Interviewer: The target is a DUF59 domain-containing protein. What are the two starting sequences?

Designer: They are the target chain and a nanobody, the binder that every edit changes.

Target: MLTCNYPPEALKNKIFEEISNIRDPESGQTLREKKLIDYIHINDENVAVVFGPPNKFSLKSTCVYIGKKIKQIIIKVCPGKKIKVTIRHHKYEDEINNIISKS

Starting binder: QVQLVESGGGLVQAGGSLRLSCAASGSLSSILLRGWYRQAPGKQRELVAAILIGDSIVYADSVKGRFTLSRDNAKNTVYLQMNSLKPEDTAVYYCNVDDGTEYWGQGTQVTVSS

The predicted pose of the binder on its target:
Amino acid sequence: MLTCNYPPEALKNKIFEEISNIRDPESGQTLREKKLIDYIHINDENVAVVFGPPNKFSLKSTCVYIGKKIKQIIIKVCPGKKIKVTIRHHKYEDEINNIISKS
Amino acid sequence: QVQLVESGGGLVQAGGSLRLSCAASGSLSSILLRGWYRQAPGKQRELVAAILIGDSIVYADSVKGRFTLSRDNAKNTVYLQMNSLKPEDTAVYYCNVDDGTEYWGQGTQVTVSS
């Protein structure tokens, strides 16, 4: 079993690099290309990521896919943190965020 | 550990049809995405069609109305029905499954002759 071995700034950089390569299935563009990662916040117990939809008409299912993929990447990079992944700027963000928060 | 087996590719005349299958073997976790990408010579791999978590289906604009993605969950298989094929559809078609880990098939050639 691995514990989190990254100091906070290195962890933030590693997470950013990994999640930035996720592709939007509707357009094929990466989160980096569309600049969709709003911020990453890390403390001793938690990792929080806020992202935006590829566009304001993106399917709920696309946004759920991206959010859950971010969550799974963070689990692999730094197991043992509490993880919160949140979309903003989508008409159905509350529903999407509720689905992302479920394991 | 998970293997994807693609079948159904080949040579077909323009206007014809093909049906691709992708069967997954092994254990998959909660599936986030299943579908098909394609790559023509000299081009980047592009999404063709995918079923997302929550059962929505997305299609590339170039195939909407001609291709239909479907599934048989009992067989852990997805199908891509390709109708009204055009020479521009010529590519290697790759099955893709993402359950937090990305799995790719070896690819199947589809060639559409005029």

Every structure and every outcome discussed here is computed, a model's prediction that no experiment has checked.

Interviewer: Trial 1 is L32I + G100R. The first edit swaps one greasy side chain for another in CDR1, and the second puts a long, positively charged one where CDR3 has a glycine. What happens?

Designer: The double variant is a far poorer predicted binder, so the template stays as it is. Numbers here simply count along each chain. Binder residue 32 looks the same before and after, with leucine and isoleucine both packing on the target's Tyr65, Lys68 and Lys69. At 100, the glycine's backbone hydrogen bond to the target's Lys76 disappears, and the arginine only grazes Gln72. Binder Ile53 and Asp98 also lose contacts with Tyr65, and binder Thr101 loses its hydrogen bond to Lys76. A likely reason is that a bulky side chain at 100 doesn't fit well here, though the two edits come together.

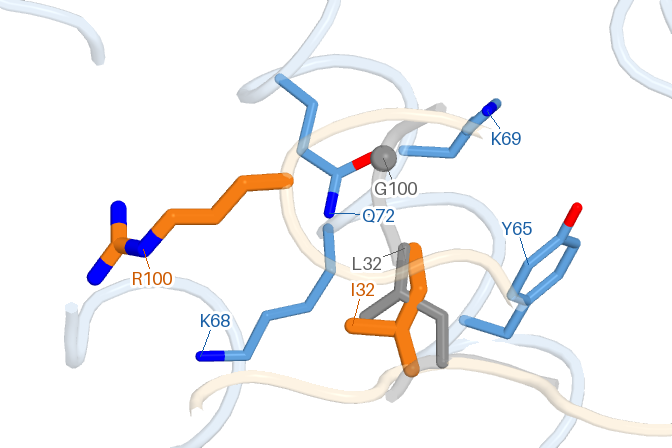
L32I + G100R near the target's Tyr65, Lys68, Lys69 and Gln72, with the old side chains in gray, the new ones in orange and the target's residues in blue. These views use one predicted model apiece and draw its polar contacts as dashes; a bond that most other predictions lack is treated as absent in the text.

Interviewer: Trial 2 is I53L + E102Q. One edit reshapes a greasy side chain in CDR2, and the other removes a negative charge from CDR3 while keeping the length. Does the variant hold up?

Designer: No, it is a poorer predicted binder, and the template is kept. Ile53 packs on the target's Val64, Tyr65 and Lys68, whereas Leu53 keeps only Lys68. Glu102 forms a salt bridge with the target's Lys69, and the uncharged glutamine leaves just a loose approach to Tyr65 and Lys69. Binder Leu52 also lets go of the target's Pro25. The lost charge opposite a lysine is a plausible cause, but the thinner packing at 53 may matter as much.

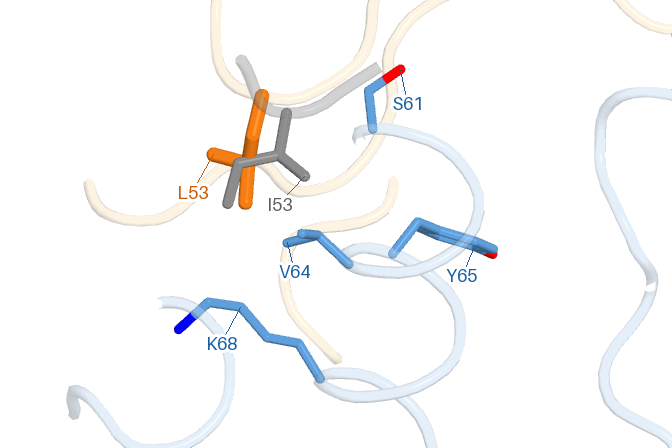
I53L in CDR2, shown with the target's Ser61, Val64, Tyr65 and Lys68.

Interviewer: Trial 3 is S56L + G100T. A small polar residue in CDR2 becomes a greasy one, and the CDR3 glycine gains a modest polar side chain. How does that fare?

Designer: It is a far poorer predicted binder, and the template stands. In the template, Ser56 hydrogen-bonds to the target's Ser61, and Gly100 offers its backbone to Lys76. For the variant, the model can't settle on a reliable placement against the target, so there are no new contacts to compare. One reading is that leucine gives up the polar partnership with Ser61, while even a medium-sized side chain is too much at 100. The trial can't separate the two.

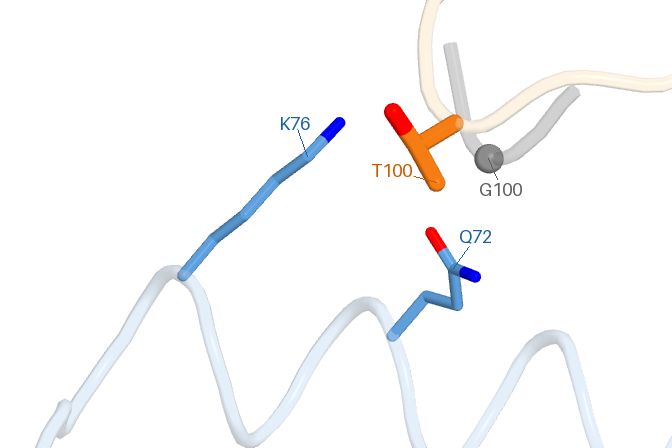
G100T laid onto the template's pose, beside the target's Gln72 and Lys76.

Interviewer: Trial 4 is S56G + G100L. The serine loses its side chain altogether, and the glycine gains a greasy one. Where does this land?

Designer: The pair makes a poorer predicted binder, though the drop is smaller than in trial 3. The template remains. Gly56 can only brush the target's Ser61, where the serine had a hydrogen bond. Leu100 keeps the backbone hydrogen bond to Lys76 and adds packing on Gln72, and binder Val58 picks up the target's Glu26. Against those gains, Thr101 loses its hydrogen bond to Lys76. The lost polar contacts may outweigh the new greasy ones, since leucine has little to offer a polar glutamine.

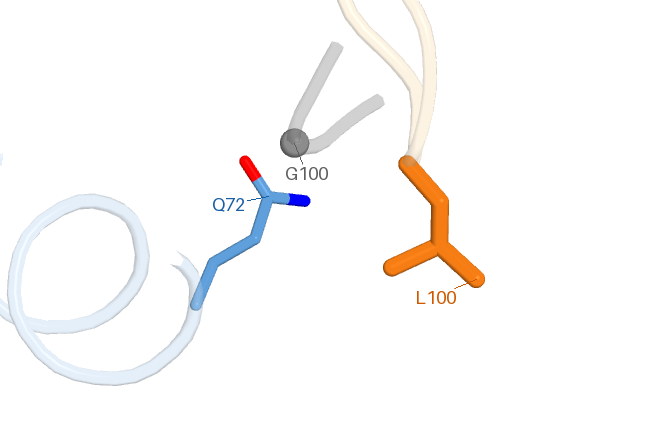
G100L in CDR3, next to the target's Gln72.

Interviewer: Trial 5 is I53D + D98E. A greasy CDR2 residue becomes negatively charged, and a CDR3 acid grows slightly longer. The target surface has several lysines, so does the extra charge help?

Designer: Not overall: this is a poorer predicted binder, and the template is unchanged. Asp53 does gain a salt bridge with the target's Lys68, but it gives up the packing that Ile53 has on Val64, Tyr65 and Lys68. Glu98 keeps the hydrogen bond to Tyr65 and the salt bridge with Lys69, while its packing shifts from Lys69 to Tyr65. Thr101 loses its hydrogen bond to Lys76 as well. It seems that one new charge pair doesn't repay the greasy contact lost at 53, although the change at 98 may contribute.

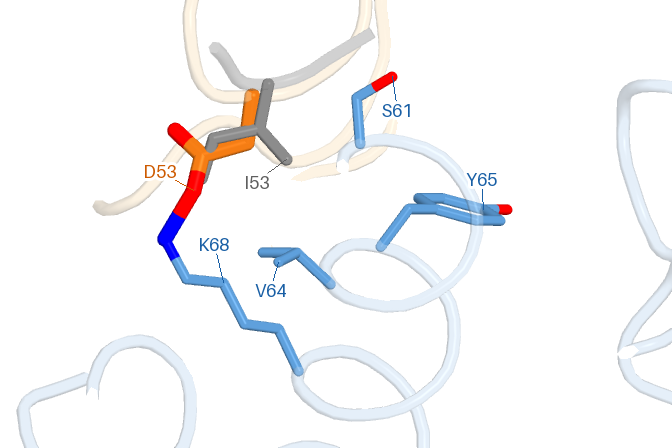
I53D in CDR2, with the target's Ser61, Val64, Tyr65 and Lys68.

Interviewer: Trial 6 is I53V + E102D. Both edits are conservative: each side chain gets a little shorter and keeps its character. What do the predictions say?

Designer: This variant is a better predicted binder, so both edits carry forward into a new template. Val53 still packs on the target's Tyr65 and Lys68 but no longer reaches Val64. Asp102 keeps the salt bridge with Lys69. Binder Ser56 even loses its hydrogen bond to Ser61. On contacts alone, then, nothing explains the gain. What can be said is that the greasy character at 53 and the negative charge at 102 both survive.

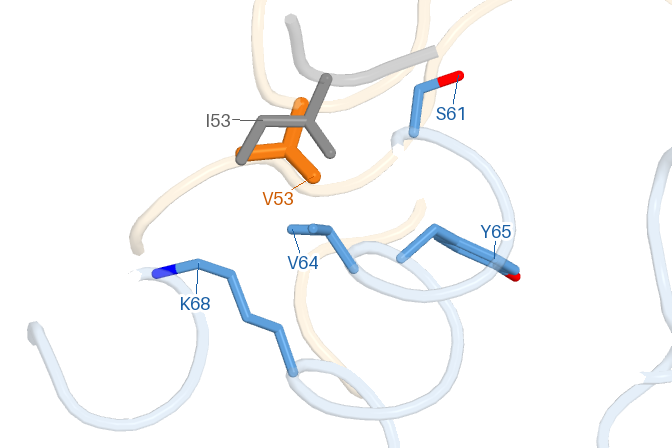
I53V in CDR2, with the target's Ser61, Val64, Tyr65 and Lys68.

Interviewer: Trial 7 is L32I + L33K, on that new template. The isoleucine at 32 returns, this time beside a lysine that replaces a greasy neighbor in CDR1. How does it do?

Designer: As a predicted binder it is better again, and the template now carries Ile32 and Lys33 too. Ile32 packs on the target's Tyr65, Lys68 and Lys69, just as Leu32 does. Lys33 packs on Tyr65, as Leu33 does, and binder Leu52 now touches Tyr65 as well. The lysine's long chain can lie against an aromatic ring while its charge stays near water, which may help. The listed contacts hardly change, however, and the trial doesn't show which edit matters.

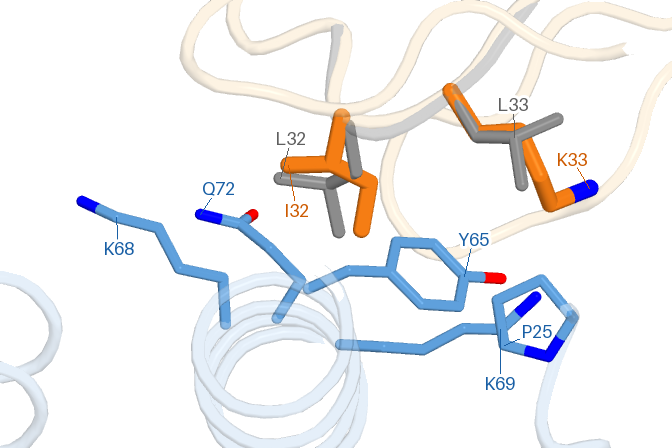
L32I + L33K in CDR1, around the target's Pro25, Tyr65, Lys68, Lys69 and Gln72.

Interviewer: Trial 8 is S30D + T101V. CDR1 gains a negative charge, and a CDR3 threonine becomes valine, which has much the same shape but no hydroxyl. What follows?

Designer: A poorer predicted binder follows, and the template holds. Residue 30 sits at the edge, only loosely near the target's Gln72 with either side chain. At 101 the change is clearer: threonine hydrogen-bonds to Lys76, while valine merely packs against it. Losing that polar contact is the likelier reason for the decline, though S30D can't be ruled out.

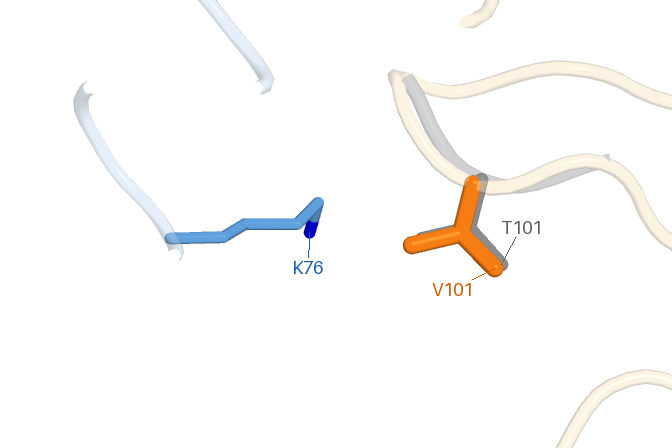
T101V in CDR3, beside the target's Lys76.

Interviewer: Trial 9 is G100L + T101S. Leucine comes back at 100, and the threonine becomes serine, which keeps the hydroxyl but is smaller. Is that enough?

Designer: It isn't: the result is a far poorer predicted binder, and the template stays put. In the template, Gly100 lies loosely near the target's Lys69, Gln72, Ile73 and Lys76, and Thr101 hydrogen-bonds to Lys76. The variant yields no dependable pose, so its contacts can't be read. Added bulk at 100 is a reasonable suspect, given the earlier trials there, but serine's share is unknown.

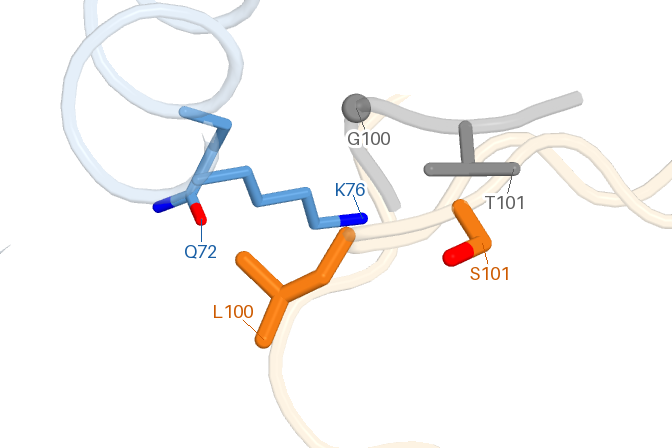
G100L + T101S laid onto the template's pose, near the target's Gln72 and Lys76.

Interviewer: Trial 10 is I32E + V58I. A greasy CDR1 residue becomes negatively charged, and a CDR2 valine grows by one carbon. Could the charge find a lysine?

Designer: The predictions don't support that. This is a far poorer predicted binder, and the template is retained. Ile32 packs on the target's Tyr65, Lys68 and Lys69, while Val58 only skims Pro25. With both edits in place, the model finds no trustworthy arrangement. The probable problem is a charged group where a greasy one packs, even with lysines nearby, but V58I is present too.

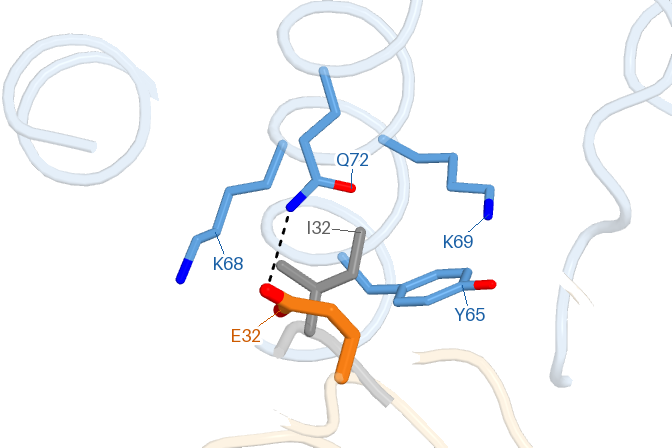
I32E in CDR1, with the target's Tyr65, Lys68, Lys69 and Gln72.

Interviewer: Trial 11 is S30D + I32L. The aspartate at 30 appears again, and residue 32 goes back to its original leucine. Does anything move?

Designer: Very little: the variant is about as good a predicted binder as the template, which is therefore kept. Leu32 packs on the same three target residues as Ile32: Tyr65, Lys68 and Lys69. Asp30 has no steady contact, and Ser30 had only a loose one. Elsewhere, binder Val53 gains Val64 while Leu52 loses Tyr65. Leucine and isoleucine seem interchangeable at 32, as both are greasy and equal in size.

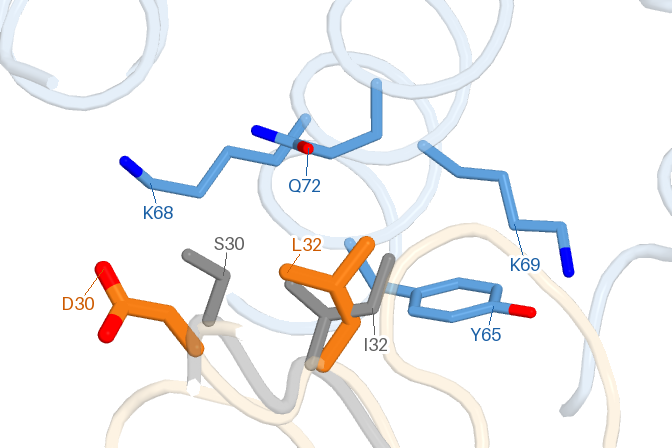
I32L + S30D in CDR1, with the target's Tyr65, Lys68, Lys69 and Gln72.

Interviewer: Trial 12 is L52I + D99S. The first edit moves a branch point on a greasy CDR2 side chain, and the second removes a negative charge from CDR3. What is the outcome?

Designer: The variant is a far poorer predicted binder, and the template survives. Leu52 packs on the target's Pro25, Ser61 and Tyr65, whereas Ile52 touches Ser61 and Thr62 and loses the proline and the tyrosine. Asp99 has a salt bridge with Lys76, and Ser99 only hovers near Gln72. Val53 gains Val64, which evidently doesn't compensate. Losing a charge pair probably hurts, but the altered packing at 52 is an equally open explanation.

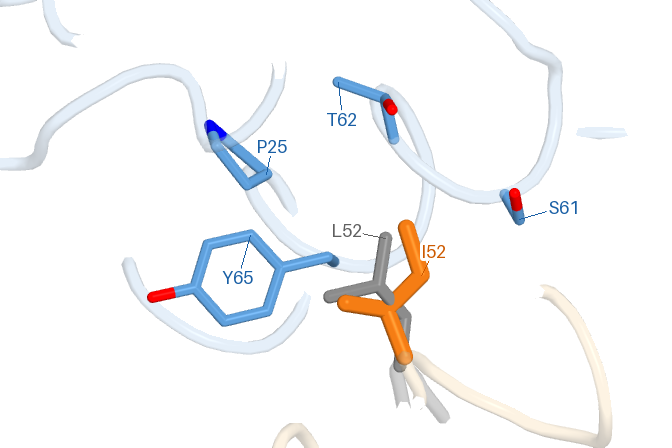
L52I in CDR2, with the target's Pro25, Ser61, Thr62 and Tyr65.

Interviewer: Trial 13 is K33W + V53L. A large aromatic replaces the CDR1 lysine, and leucine returns at 53. With a tyrosine on the target, does the aromatic pay off?

Designer: It doesn't appear to; this is a far poorer predicted binder, and the template continues. Lys33 and Val53 both pack on the target's Tyr65. In the variant, the predicted complex is too uncertain to assign contacts to either new side chain. Both edits add bulk around the same tyrosine, so crowding is a fair guess, but no more than that.

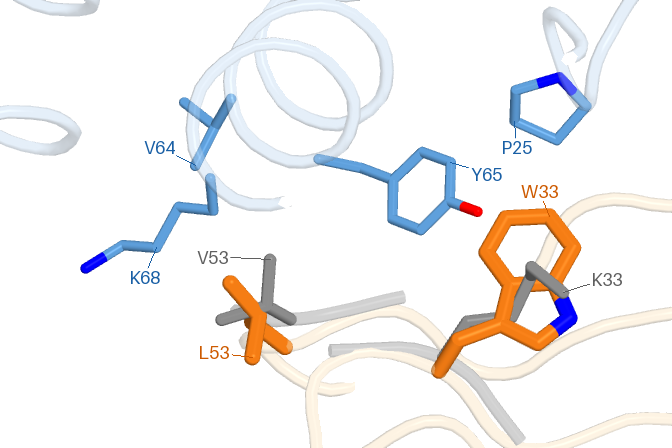
V53L + K33W laid onto the template's pose, with the target's Pro25, Val64, Tyr65 and Lys68.

Interviewer: Trial 14 is L52R + G100R. Two arginines go in, one in CDR2 and one in CDR3. How does the target take them?

Designer: Badly, by this model: the variant is a far poorer predicted binder, and the template is untouched. Leu52 packs on the target's Pro25, Ser61 and Tyr65, and Gly100 sits loosely by Lys69, Gln72, Ile73 and Lys76. Neither arginine can be placed with confidence. Adding positive charge to a lysine-rich surface is likely unfavorable, and the arginine at 52 also replaces a greasy contact.

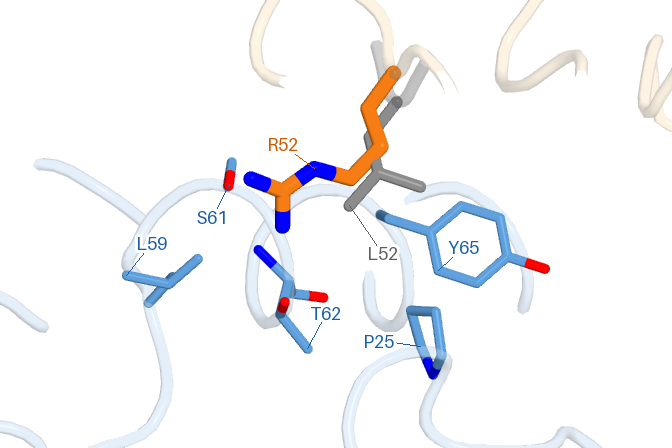
L52R laid onto the template's pose, among the target's Pro25, Leu59, Ser61, Thr62 and Tyr65.

Interviewer: Trial 15 is K33L + G100L. One edit restores the original leucine at 33, and the other puts leucine at 100 once more. What comes of it?

Designer: It is a far poorer predicted binder, so Lys33 and Gly100 both stay in the template. Lys33 packs on the target's Tyr65, and Gly100 makes only loose contacts. The variant has no pose firm enough to interpret. Every replacement for glycine at 100 so far accompanies a decline, which suggests there is little room for a side chain. How much the loss of Lys33 adds remains unclear.

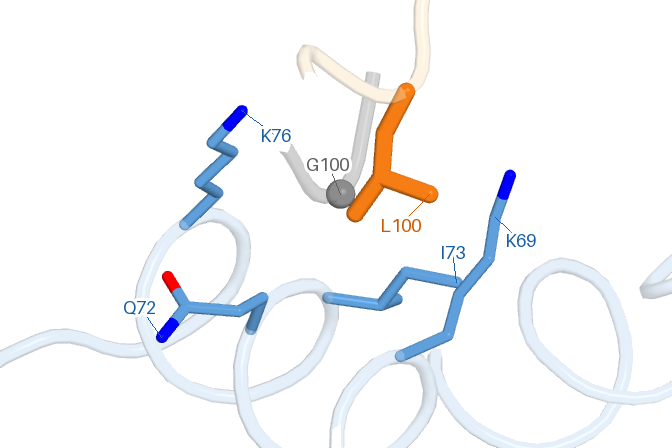
G100L laid onto the template's pose, near the target's Lys69, Gln72, Ile73 and Lys76.

Interviewer: Trial 16 is S56D + D99N. A negative charge appears in CDR2, while one in CDR3 is neutralized with almost no change of shape. Do they balance out?

Designer: They don't, as this is a far poorer predicted binder and the template is preserved. Asp56 actually does more than Ser56: it hydrogen-bonds to and packs on the target's Ser61, which the serine only skirts. Val53 gains Val64 too. At 99, however, the salt bridge with Lys76 is gone, and asparagine stays only loosely near Gln72 and Lys76. The missing charge at 99 is the most obvious loss, and it fits the result with serine there.

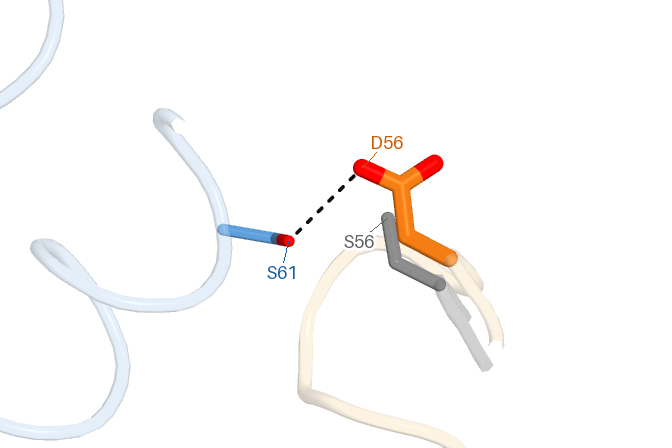
S56D in CDR2, beside the target's Ser61.

Interviewer: Trial 17 is K33T + L52V. Both side chains shrink, one in CDR1 and one in CDR2. Is there slack to give?

Designer: Apparently not: the variant is a far poorer predicted binder, and the template persists. Lys33 packs on the target's Tyr65, and Leu52 on Pro25, Ser61 and Tyr65. The shortened pair gives no pose worth reading. Shorter side chains probably cover the tyrosine and proline less well, though the blame can't be divided.

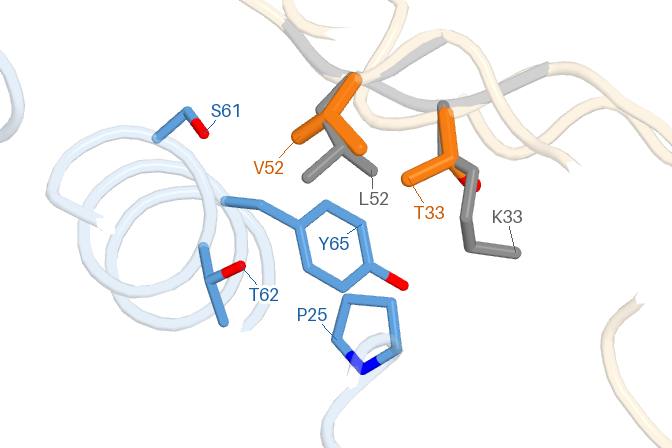
L52V + K33T laid onto the template's pose, with the target's Pro25, Ser61, Thr62 and Tyr65.

Interviewer: Trial 18 is I32V + D98F. The CDR1 residue loses a carbon, and a CDR3 acid becomes a large aromatic. What do the predictions give?

Designer: They give a far poorer predicted binder, and the template is not replaced. Ile32 packs on the target's Tyr65, Lys68 and Lys69. Asp98 hydrogen-bonds to Tyr65, and it both packs on and forms a salt bridge with Lys69. No reliable pose emerges for the variant. Phenylalanine can't supply the negative charge that pairs with Lys69, which is the likeliest reason, with the trimmed residue at 32 a possible contributor.

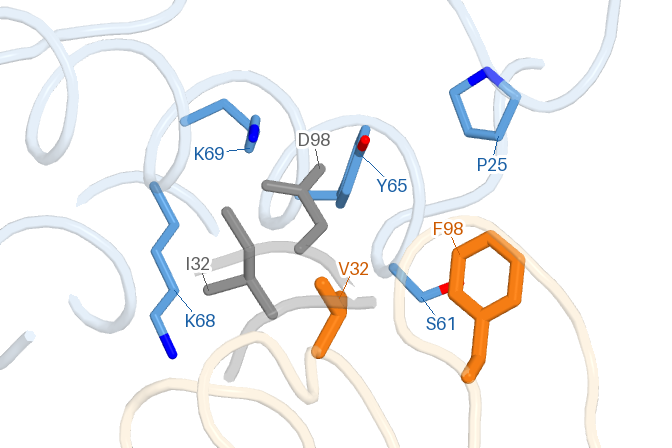
I32V + D98F, with the target's Pro25, Ser61, Tyr65, Lys68 and Lys69.

Interviewer: Which design is the best overall, then?

Designer: The template from trial 7, carrying L32I + L33K + I53V + E102D. It is a far better predicted binder than the starting design, and the model has moderate confidence in its interface.

Best design: QVQLVESGGGLVQAGGSLRLSCAASGSLSSIIKRGWYRQAPGKQRELVAAILVGDSIVYADSVKGRFTLSRDNAKNTVYLQMNSLKPEDTAVYYCNVDDGTDYWGQGTQVTVSS

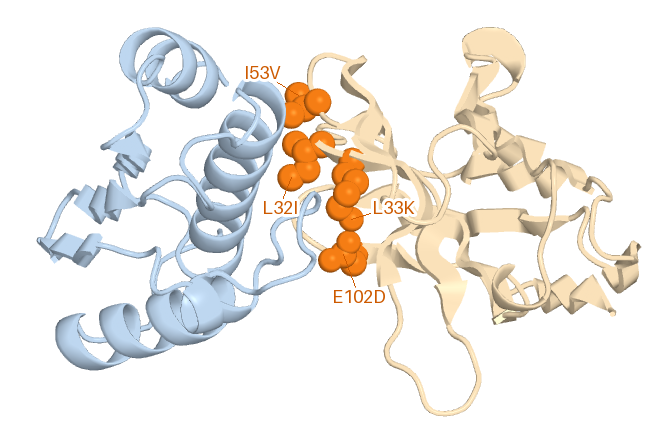
The whole complex, with the target in pale blue, the binder in pale orange and the side chains that differ from the start as orange spheres.

Interviewer: What does this target want from a binder?

Designer: The predictions favor a greasy patch flanked by negative charges. The patch meets the target's Tyr65, Pro25 and the chains of its lysines. At 32, they favor leucine or isoleucine, while glutamate and valine appear only in far poorer variants. At 52, leucine is favored over isoleucine, valine or arginine. At 53, valine does best, and leucine and aspartate both accompany declines. At 33, lysine is favored over leucine, threonine or tryptophan, though the contacts don't say why.

The charges belong in CDR3, facing lysines. Aspartate is favored at 98 and 102, both opposite Lys69, and at 99, opposite Lys76. Neutral replacements at all three coincide with poorer predictions, and so does the longer glutamate at 98. Threonine is favored at 101, where it hydrogen-bonds to Lys76.

The clearest thing to avoid is a side chain at 100: arginine, threonine and leucine all come with declines. Serine is the safer choice at 56, although its hydrogen bond to Ser61 is lost in a variant that improves, so that bond doesn't look essential. Position 30 seems to matter little.

Nearly all of this comes from paired edits, so each single-position lesson is a lead to test, not a settled rule.